# Mutating a minibinder against 3-deoxy-D-manno-octulosonic acid kinase

The target is 3-deoxy-D-manno-octulosonic acid kinase from Arenimonas.

Target sequence: MGIAAAALQTQPFRDERGAGAIVFDRARLPQASAAWLDSAHWNDAAEPVARGGRGAAWFVSGDFGQAVLRHYRRGGLAARFSADRYLWLGEARVRSLAEFHLMSELHAAGLRVPAPLLAGYWREGLGYRAAILVERIEGARPFSEWLAQPASPVWEAAGLSIAHLHHAGVEHADLNANNLLVDPLGRVWIIDFDRGVRRAPESGWREANLRRLARSLAKLSRGGSSEWERGFARLRTAYENAFLHAADHLARGKDRA

Starting binder: MTKLEQFIKEYEEQFKIQAKIHGEKLYDDNGGDATPRDIGNMLDDFFNTMVVIFLDLMEEYFG

This is the structural model for those sequences.
């Protein structure tokens, strides 16, 4: 935890979008530019993410490899209003920076969370706009593609990844099937840590996260088979076993002092 | 109707629209199982959206 934090660099800037700051991990990006958080910087090299919704995400590549650029944007707001503007309540409350720091900690701890590369914001009066650049998981596909494959080991892999997240004390703000990606090796990655929070791993909110995921799976399966329920049962069994194992290991470790 | 009255009327209209959108999203995401934290997060999103609408309308009506 401390080593990853020590490599982070915050850098103020001003450009035609306004004044702001970026944060990046020098161990991963020796240098960075606020320009990389603007989709126009990438021009034809930026490929819109068809599944990202709201037209606010792009696949990009550079010396850092493959990444996803995401502009923070709310849905359901008419075009005449500033859907990408957020209330300024100080730098500590900037959504992109908070997500960057949380993801950095989780990734450094070895969890299946993509590495954040760069995050930033631009001030505008009482508000700000924000963006984040995150590692792209090569070949990853949405977890929803496994709804009809309840025997697949990806269900257990999802349970394992969520158990490790919860044991680390992170309440996901929107744990749903669209925020789970499956890589070519069958590992399950958790994405979208906007508004995630650190909490003691109490059973109440952990169960609420799992119920939200179950509701998402049920919704995606509407009109189809209920095979996902058998998969989810495997997910839950793997989750419970992994969570108990992590707790046992920690308790034995403390006793060895 | 004065500019201020038009502003207030339009803001109230947007309040109703956004309340419906945010309430529907909360239900779509959680059904009857929303936690106090889920409700708080939705209310925070709703409040911040309405602040942005307020600022945009202020500029539109009062430049």
């Amino acid at each position: 935890m401390g080593i990853a934090a020590a490599a982070l660099q915050t850098q103020p800037f001003r450009d035609e979008r306004g004044a702001g700051a970026i944060v990046f991990d020098r161990a991963r990006l020796p240098q960075a530019s606020a320009a990389w958080l603007d989709s126009a910087h990438w021009n034809d090299a930026a490929e819109p993410v068809a599944r990202g919704g709201r037209g606010a995400a792009w696949f990009v590549s550079g010396d850092f490899g493959q990444a996803v650029l995401r502009h923070y944007r709310r849905g359901g707001l008419a075009a005449r209003f500033s859907a990408d503007r957020y209330l300024w309540l100080g730098e500590a409350r900037v959504r992109s920076l908070a997500e960057f720091h949380l993801m950095s900690e989780l990734h450094a701890a070895g969890l299946r969370v993509p590495a954040p590369l760069l995050a930033g914001y631009w001030r505008e009066g009482l508000g700000y706009r924000a963006a984040i650049l995150v590692e792209r998981i090569e070949g990853a596909r949405p977890f929803s593609e496994w709804l009809a494959q309840p025997a697949s080991p990806v269900w257990e892999a999802a349970g394992l990844s969520i158990a490790h997240l919860h044991h680390a004390g992170v309440e996901h703000a929107d744990l749903n099937a669209n925020n789970l990606l499956v890589d070519p090796l069958g590992r399950v990655w958790i994405i979208d840590f906007d508004r995630g929070v650190r909490r003691a791993p109490e059973s109440g909110w952990r169960e609420a996260n799992l119920r939200r995921l179950a509701r998402s799976l049920a919704k995606l399966s509407r009109g189809g088979s209920s095979e996902w329920e058998r998969g989810f049962a495997r997910l839950r069994t793997a989750y419970e076993n992994a969570f108990l194992h992590a707790a046992d290991h920690l308790a034995r470790g403390k006793d060895r002092a | 109707m004065t500019k201020l009255e038009q502003f207030i009327k339009e803001y109230e209209e947007q309040f109703k629209i956004q309340a419906k959108i945010h309430g529907e999203k909360l239900y779509d995401d959680n059904g009857g199982d929303a936690t106090p934290r889920d409700i708080g997060n939705m209310l925070d999103d709703f409040f911040n959206t309405m602040v942005v609408i307020f600022l945009d309308l202020m500029e539109e009506y009062f430049g």

All structures and mutation effects described here are computed predictions, not measurements.

## Round 1: N30Q and R37W

Q: In the starting binder, our initial template, N30 hydrogen-bonds to target R212, while R37 forms a salt bridge with target E171 near the like-charged R199. What do N30Q and R37W do?

A: The pair is predicted to be tolerated, and the template stays. Q30 lies against target R212 and makes a backbone hydrogen bond with R215, while W37 rests on E171 and R199. New packing and less repulsion may offset the lost salt bridges, including binder D38's to target R212.

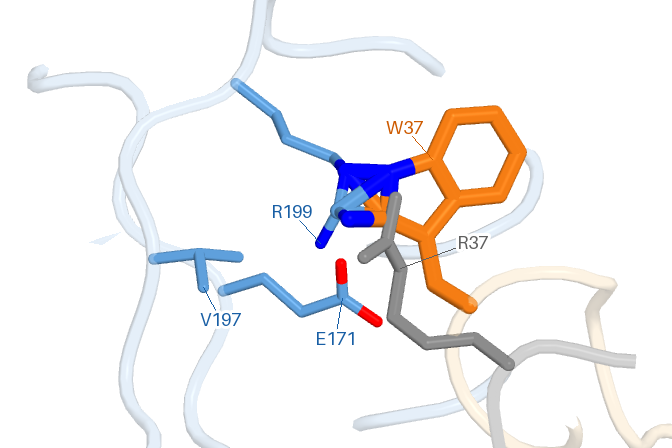
R37W beside target E171, V197 and R199, with the old side chain gray, the new one orange and target residues blue. These views use one predicted model apiece and draw its polar contacts as dashes; a bond that most other predictions lack is treated as absent in the text.

## Round 2: E10W and I53M

Q: Binder E10 pairs with target R80, and binder I53 touches target L77 and F81. How do E10W and I53M fare?

A: Predicted affinity is far lower, so both are discarded. The variant has no reliable docked arrangement from which to read contacts. Losing the charge pair or crowding the surface near target F81 could be responsible, but the mutations cannot be judged separately.

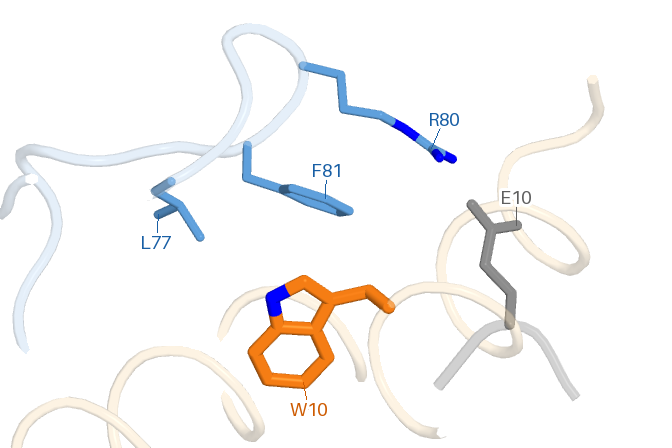
E10W laid onto the earlier design's pose, near target L77, R80 and F81.

## Round 3: N30H and V52F

Q: Binder N30 hydrogen-bonds to target R212, and V52, in the binder's second helix, touches target S82 and R85. What follows from N30H and V52F?

A: Predicted affinity is higher, and this becomes the template. H30 leans on target R212, while F52 reaches R85, Y86, L87 and G127. Binder N48 also gains contacts with target R74 and the L87 backbone, although some contacts elsewhere disappear. The aromatic ring plausibly covers surface that valine cannot reach, but this round does not isolate its contribution.

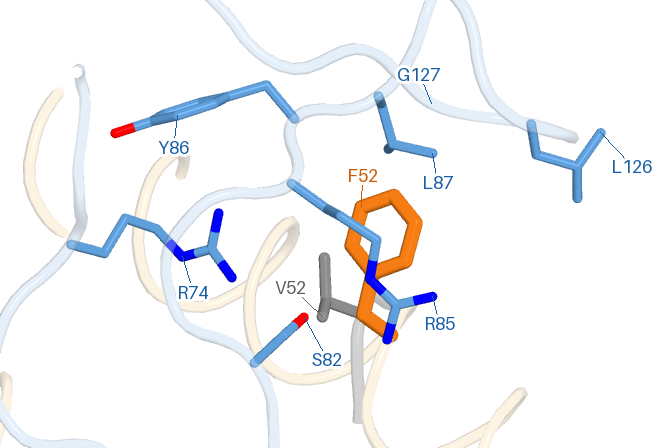
V52F among target R74, S82, R85, Y86, L87, L126 and G127.

## Round 4: D29G

Q: Binder D29 forms a salt bridge with target R212 and backbone hydrogen bonds with R212 and R215, but sits near the negative D174. Does D29G matter?

A: Predicted affinity is about the same, so D29 stays. Glycine keeps the backbone bonds, and removing an attraction together with a repulsion may roughly balance out.

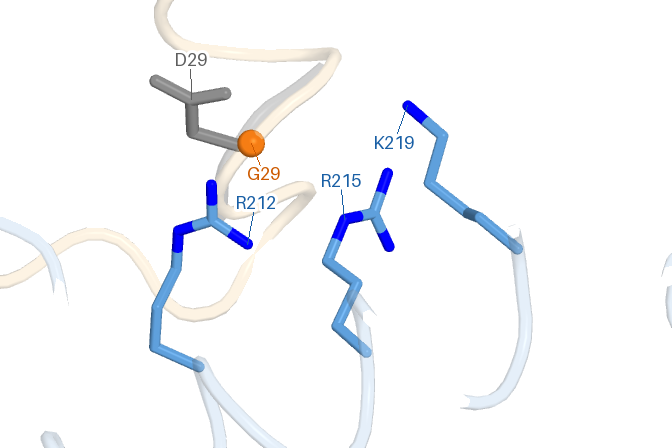
D29G near target R212, R215 and K219.

## Round 5: I53T

Q: In the template, binder I53 rests against target F81. What is the effect of I53T?

A: The mutation is predicted to be advantageous and joins the template. T53 still touches target F81, and binder N48 now meets target Y86. A smaller side chain may let the helix settle more closely, though the contacts do not fully explain the gain.

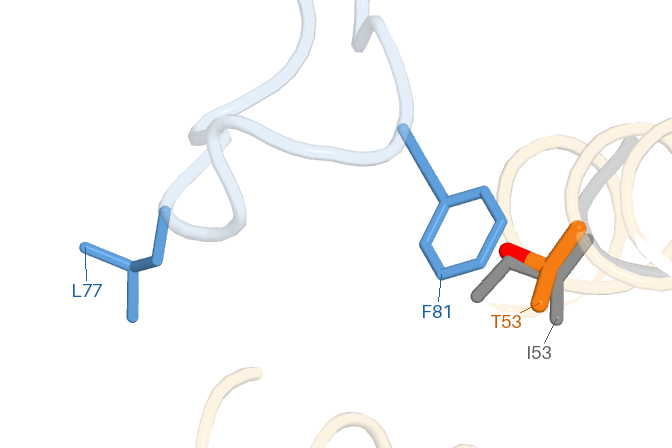
I53T beside target L77 and F81.

## Round 6: E60P

Q: Near the binder's C-terminus, E60 forms a salt bridge with target R80. What happens with E60P?

A: Proline is predicted to be tolerated but is not adopted. It makes no lasting contact with the target, suggesting that this salt bridge contributes little. Proline usually disrupts helices, which may matter less so near the chain's end.

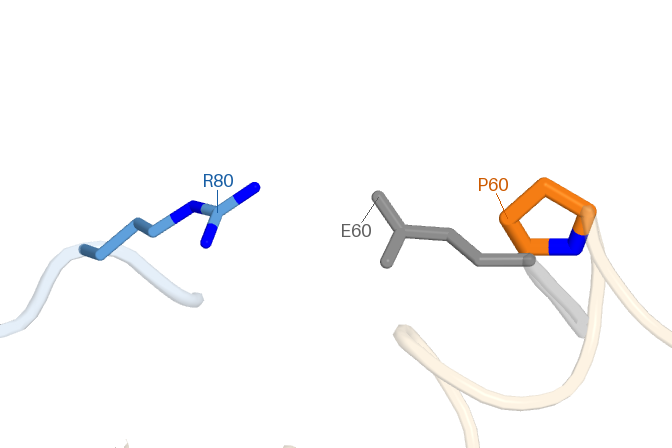
E60P near target R80.

## Round 7: H30N and E59K

Q: Binder H30 lies against target R212, while binder E59 has no consistent partner on the target. What do H30N and E59K change?

A: Predicted affinity hardly moves, and the template stands. N30 recovers its hydrogen bond to target R212, as binder D38 does its salt bridge, while K59 stays unengaged. Histidine therefore seems dispensable, pointing to V52F as the likelier source of the gain in round 3.

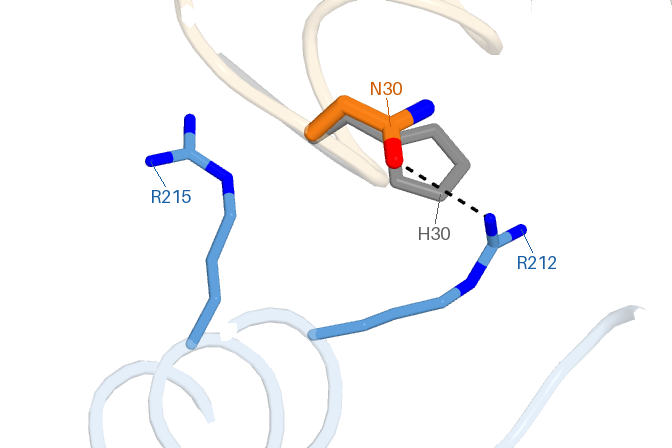
H30N beside target R212 and R215.

## Round 8: Y27W and L57E

Q: Binder Y27 makes a backbone hydrogen bond with target R215, and binder L57 touches target F81. How does the design respond to Y27W and L57E?

A: Both together are predicted to be tolerated, and neither is kept. W27 preserves the backbone bond, which needs no particular side chain. E57 leaves target F81 to pair with R80, perhaps trading nonpolar contact for a comparable charge attraction.

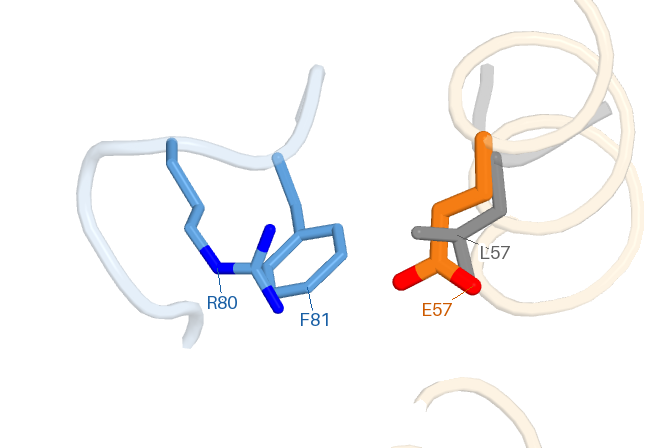
L57E near target R80 and F81.

## Round 9: N48Q

Q: Binder N48 touches target R74 and Y86 and hydrogen-bonds to the L87 backbone. What does lengthening it with N48Q do?

A: Predicted affinity is essentially unchanged, so N48 remains. Q48 touches target R74 and L87 and keeps the hydrogen bond, suggesting that either amide can serve this exposed stretch of backbone.

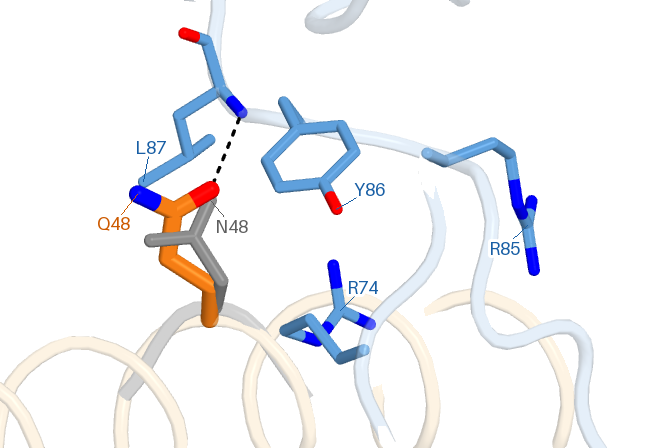
N48Q among target R74, R85, Y86 and L87.

## Round 10: R37W

Q: Binder R37 pairs with target E171, touches V197 and lies near the positive R199. How does R37W fare alone?

A: It is predicted to be tolerated, leaving the template as it is. W37 spreads across target E171, H172, A173 and V197. As in round 1, broader packing and relief from repulsion may compensate for the missing salt bridge.

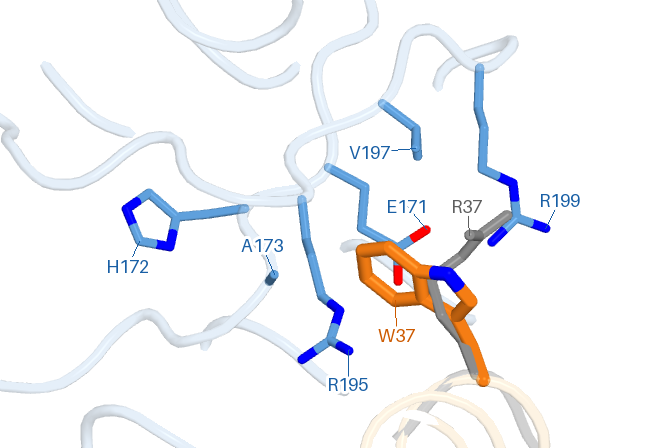
R37W near target E171, H172, A173, R195, V197 and R199.

## Round 11: D45E

Q: Binder D45 touches target R74 and forms salt bridges with R95 and R195. Does D45E make a difference?

A: Predicted affinity stays level, and D45 is retained. E45 keeps the same partners while other contacts shift. The flexible target arginines can probably accommodate either length of acidic side chain.

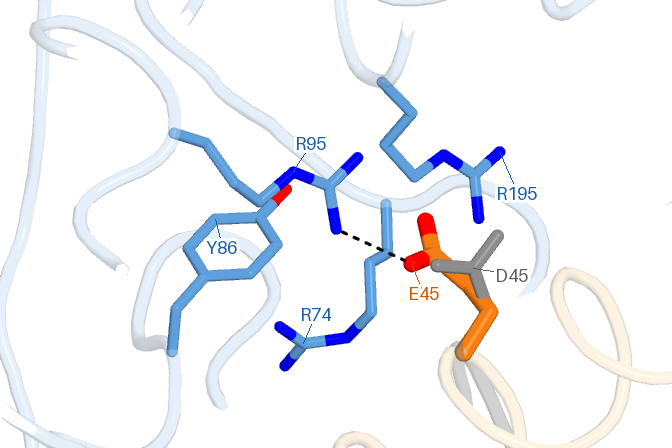
D45E among target R74, Y86, R95 and R195.

## Round 12: N41L

Q: Binder N41, in the second helix, lies against target R195 and shares a backbone hydrogen bond with it. What comes of N41L?

A: Predicted affinity is higher, so L41 enters the template. It keeps both interactions and adds target A173, while binder F47 gains contact with target L87. Leucine probably suits the nonpolar surface formed by alanine's methyl group and arginine's carbon chain better than an amide does.

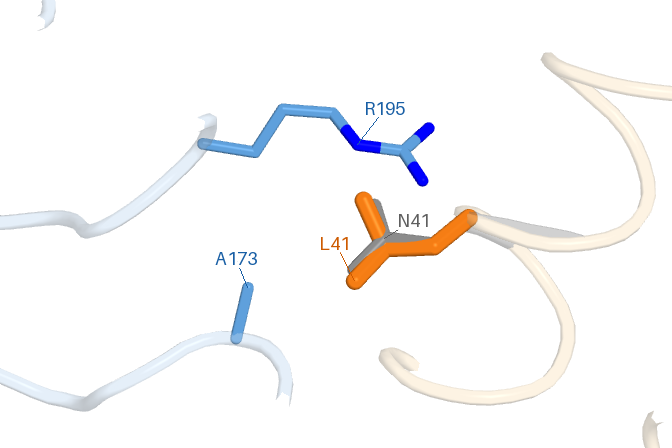
N41L beside target A173 and R195.

## Round 13: M58K

Q: Binder M58, late in the second helix, has no persistent contact with the target. What does M58K do?

A: Lysine is predicted to be tolerated, and the template is unchanged. K58 also stays clear of the target, which likely explains the small effect, although binder D44 loses its salt bridge to target R195.

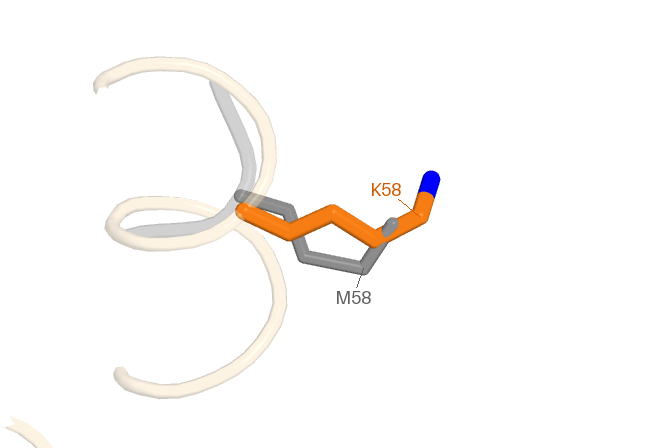
M58K, with no target residue close enough to be drawn.

## Round 14: L55Y and D56N

Q: Binder L55 only grazes target L126, while binder D56 touches target F81 and forms a salt bridge with R85. What is the result of L55Y and D56N?

A: The pair is predicted to be damaging and is dropped. Y55 makes fuller contact with target L126, and N56 still touches F81 but offers R85 only a neutral hydrogen bond. Losing the charge pair is a plausible cause, though tyrosine's bulk could also contribute.

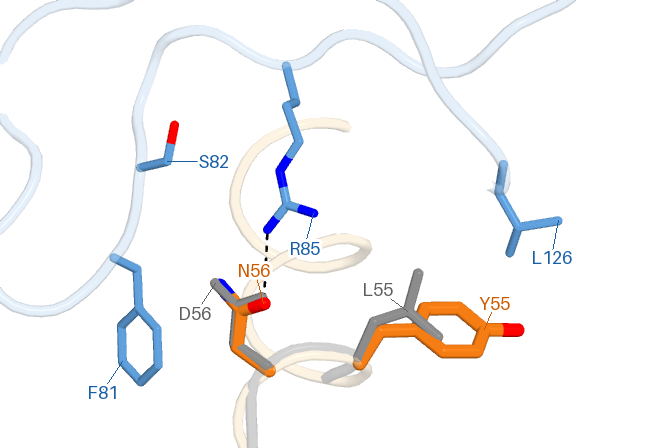
D56N and L55Y near target F81, S82, R85 and L126.

## Round 15: E59K and F62L

Q: Neither E59 nor F62, at the binder's C-terminal end, regularly touches the target. How do E59K and F62L fare?

A: Predicted affinity is similar, and neither is carried forward. Both new side chains remain off the interface, probably leaving them little influence despite small contact shifts elsewhere.

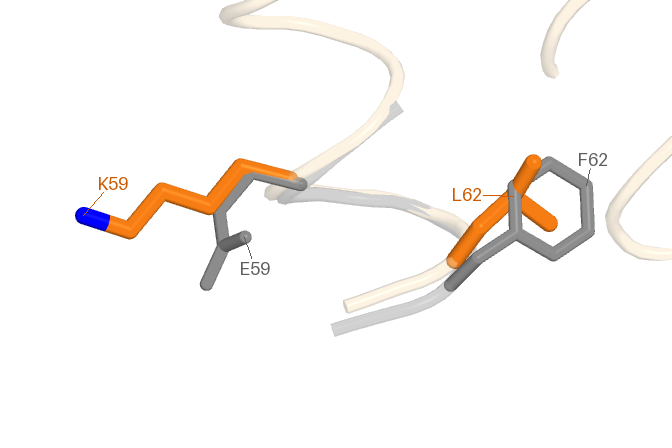
E59K and F62L, with no target residue close enough to be drawn.

## The final design

The best design is the template from round 12, carrying N30H, N41L, V52F and I53T. Its modelled interface is confident, and its predicted affinity is far higher than the starting binder's.

Final binder: MTKLEQFIKEYEEQFKIQAKIHGEKLYDDHGGDATPRDIGLMLDDFFNTMVFTFLDLMEEYFG

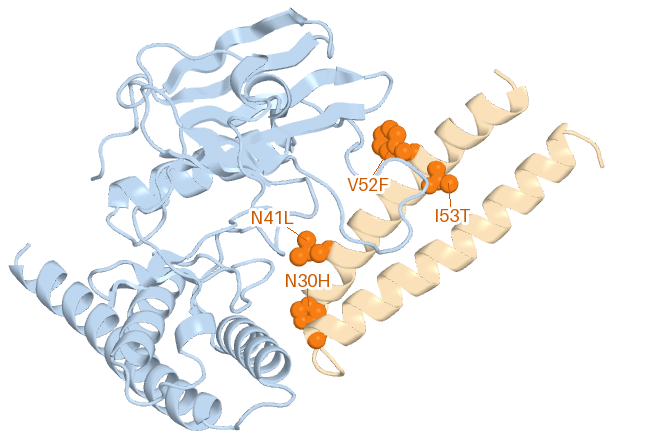
The final complex, with the target pale blue, the binder pale orange and side chains that differ from the start as orange spheres.

## What this target wants

The predictions favor well-fitted packing along the binder's second helix: leucine at 41 against target A173 and R195, the small threonine at 53 against F81 and, probably, an aromatic ring at 52 across R85, Y86, L87 and G127. Either amide at binder position 48 can hydrogen-bond to the target's L87 backbone.

Around that packing, the arginine-rich surface is met by acidic binder residues: D44 and D45 near target R95 and R195, D56 at R85, and E10 at R80. Binder positions 27 to 29 engage target R215 through backbone hydrogen bonds. Positions 30, 37 and 57 accept the alternatives tried, as do 58, 59, 60 and 62.

The combinations to avoid are E10W with I53M and L55Y with D56N. Each removes an acidic partner of a target arginine while introducing a longer or bulkier side chain, and each lowers predicted affinity, though which change is responsible remains unresolved.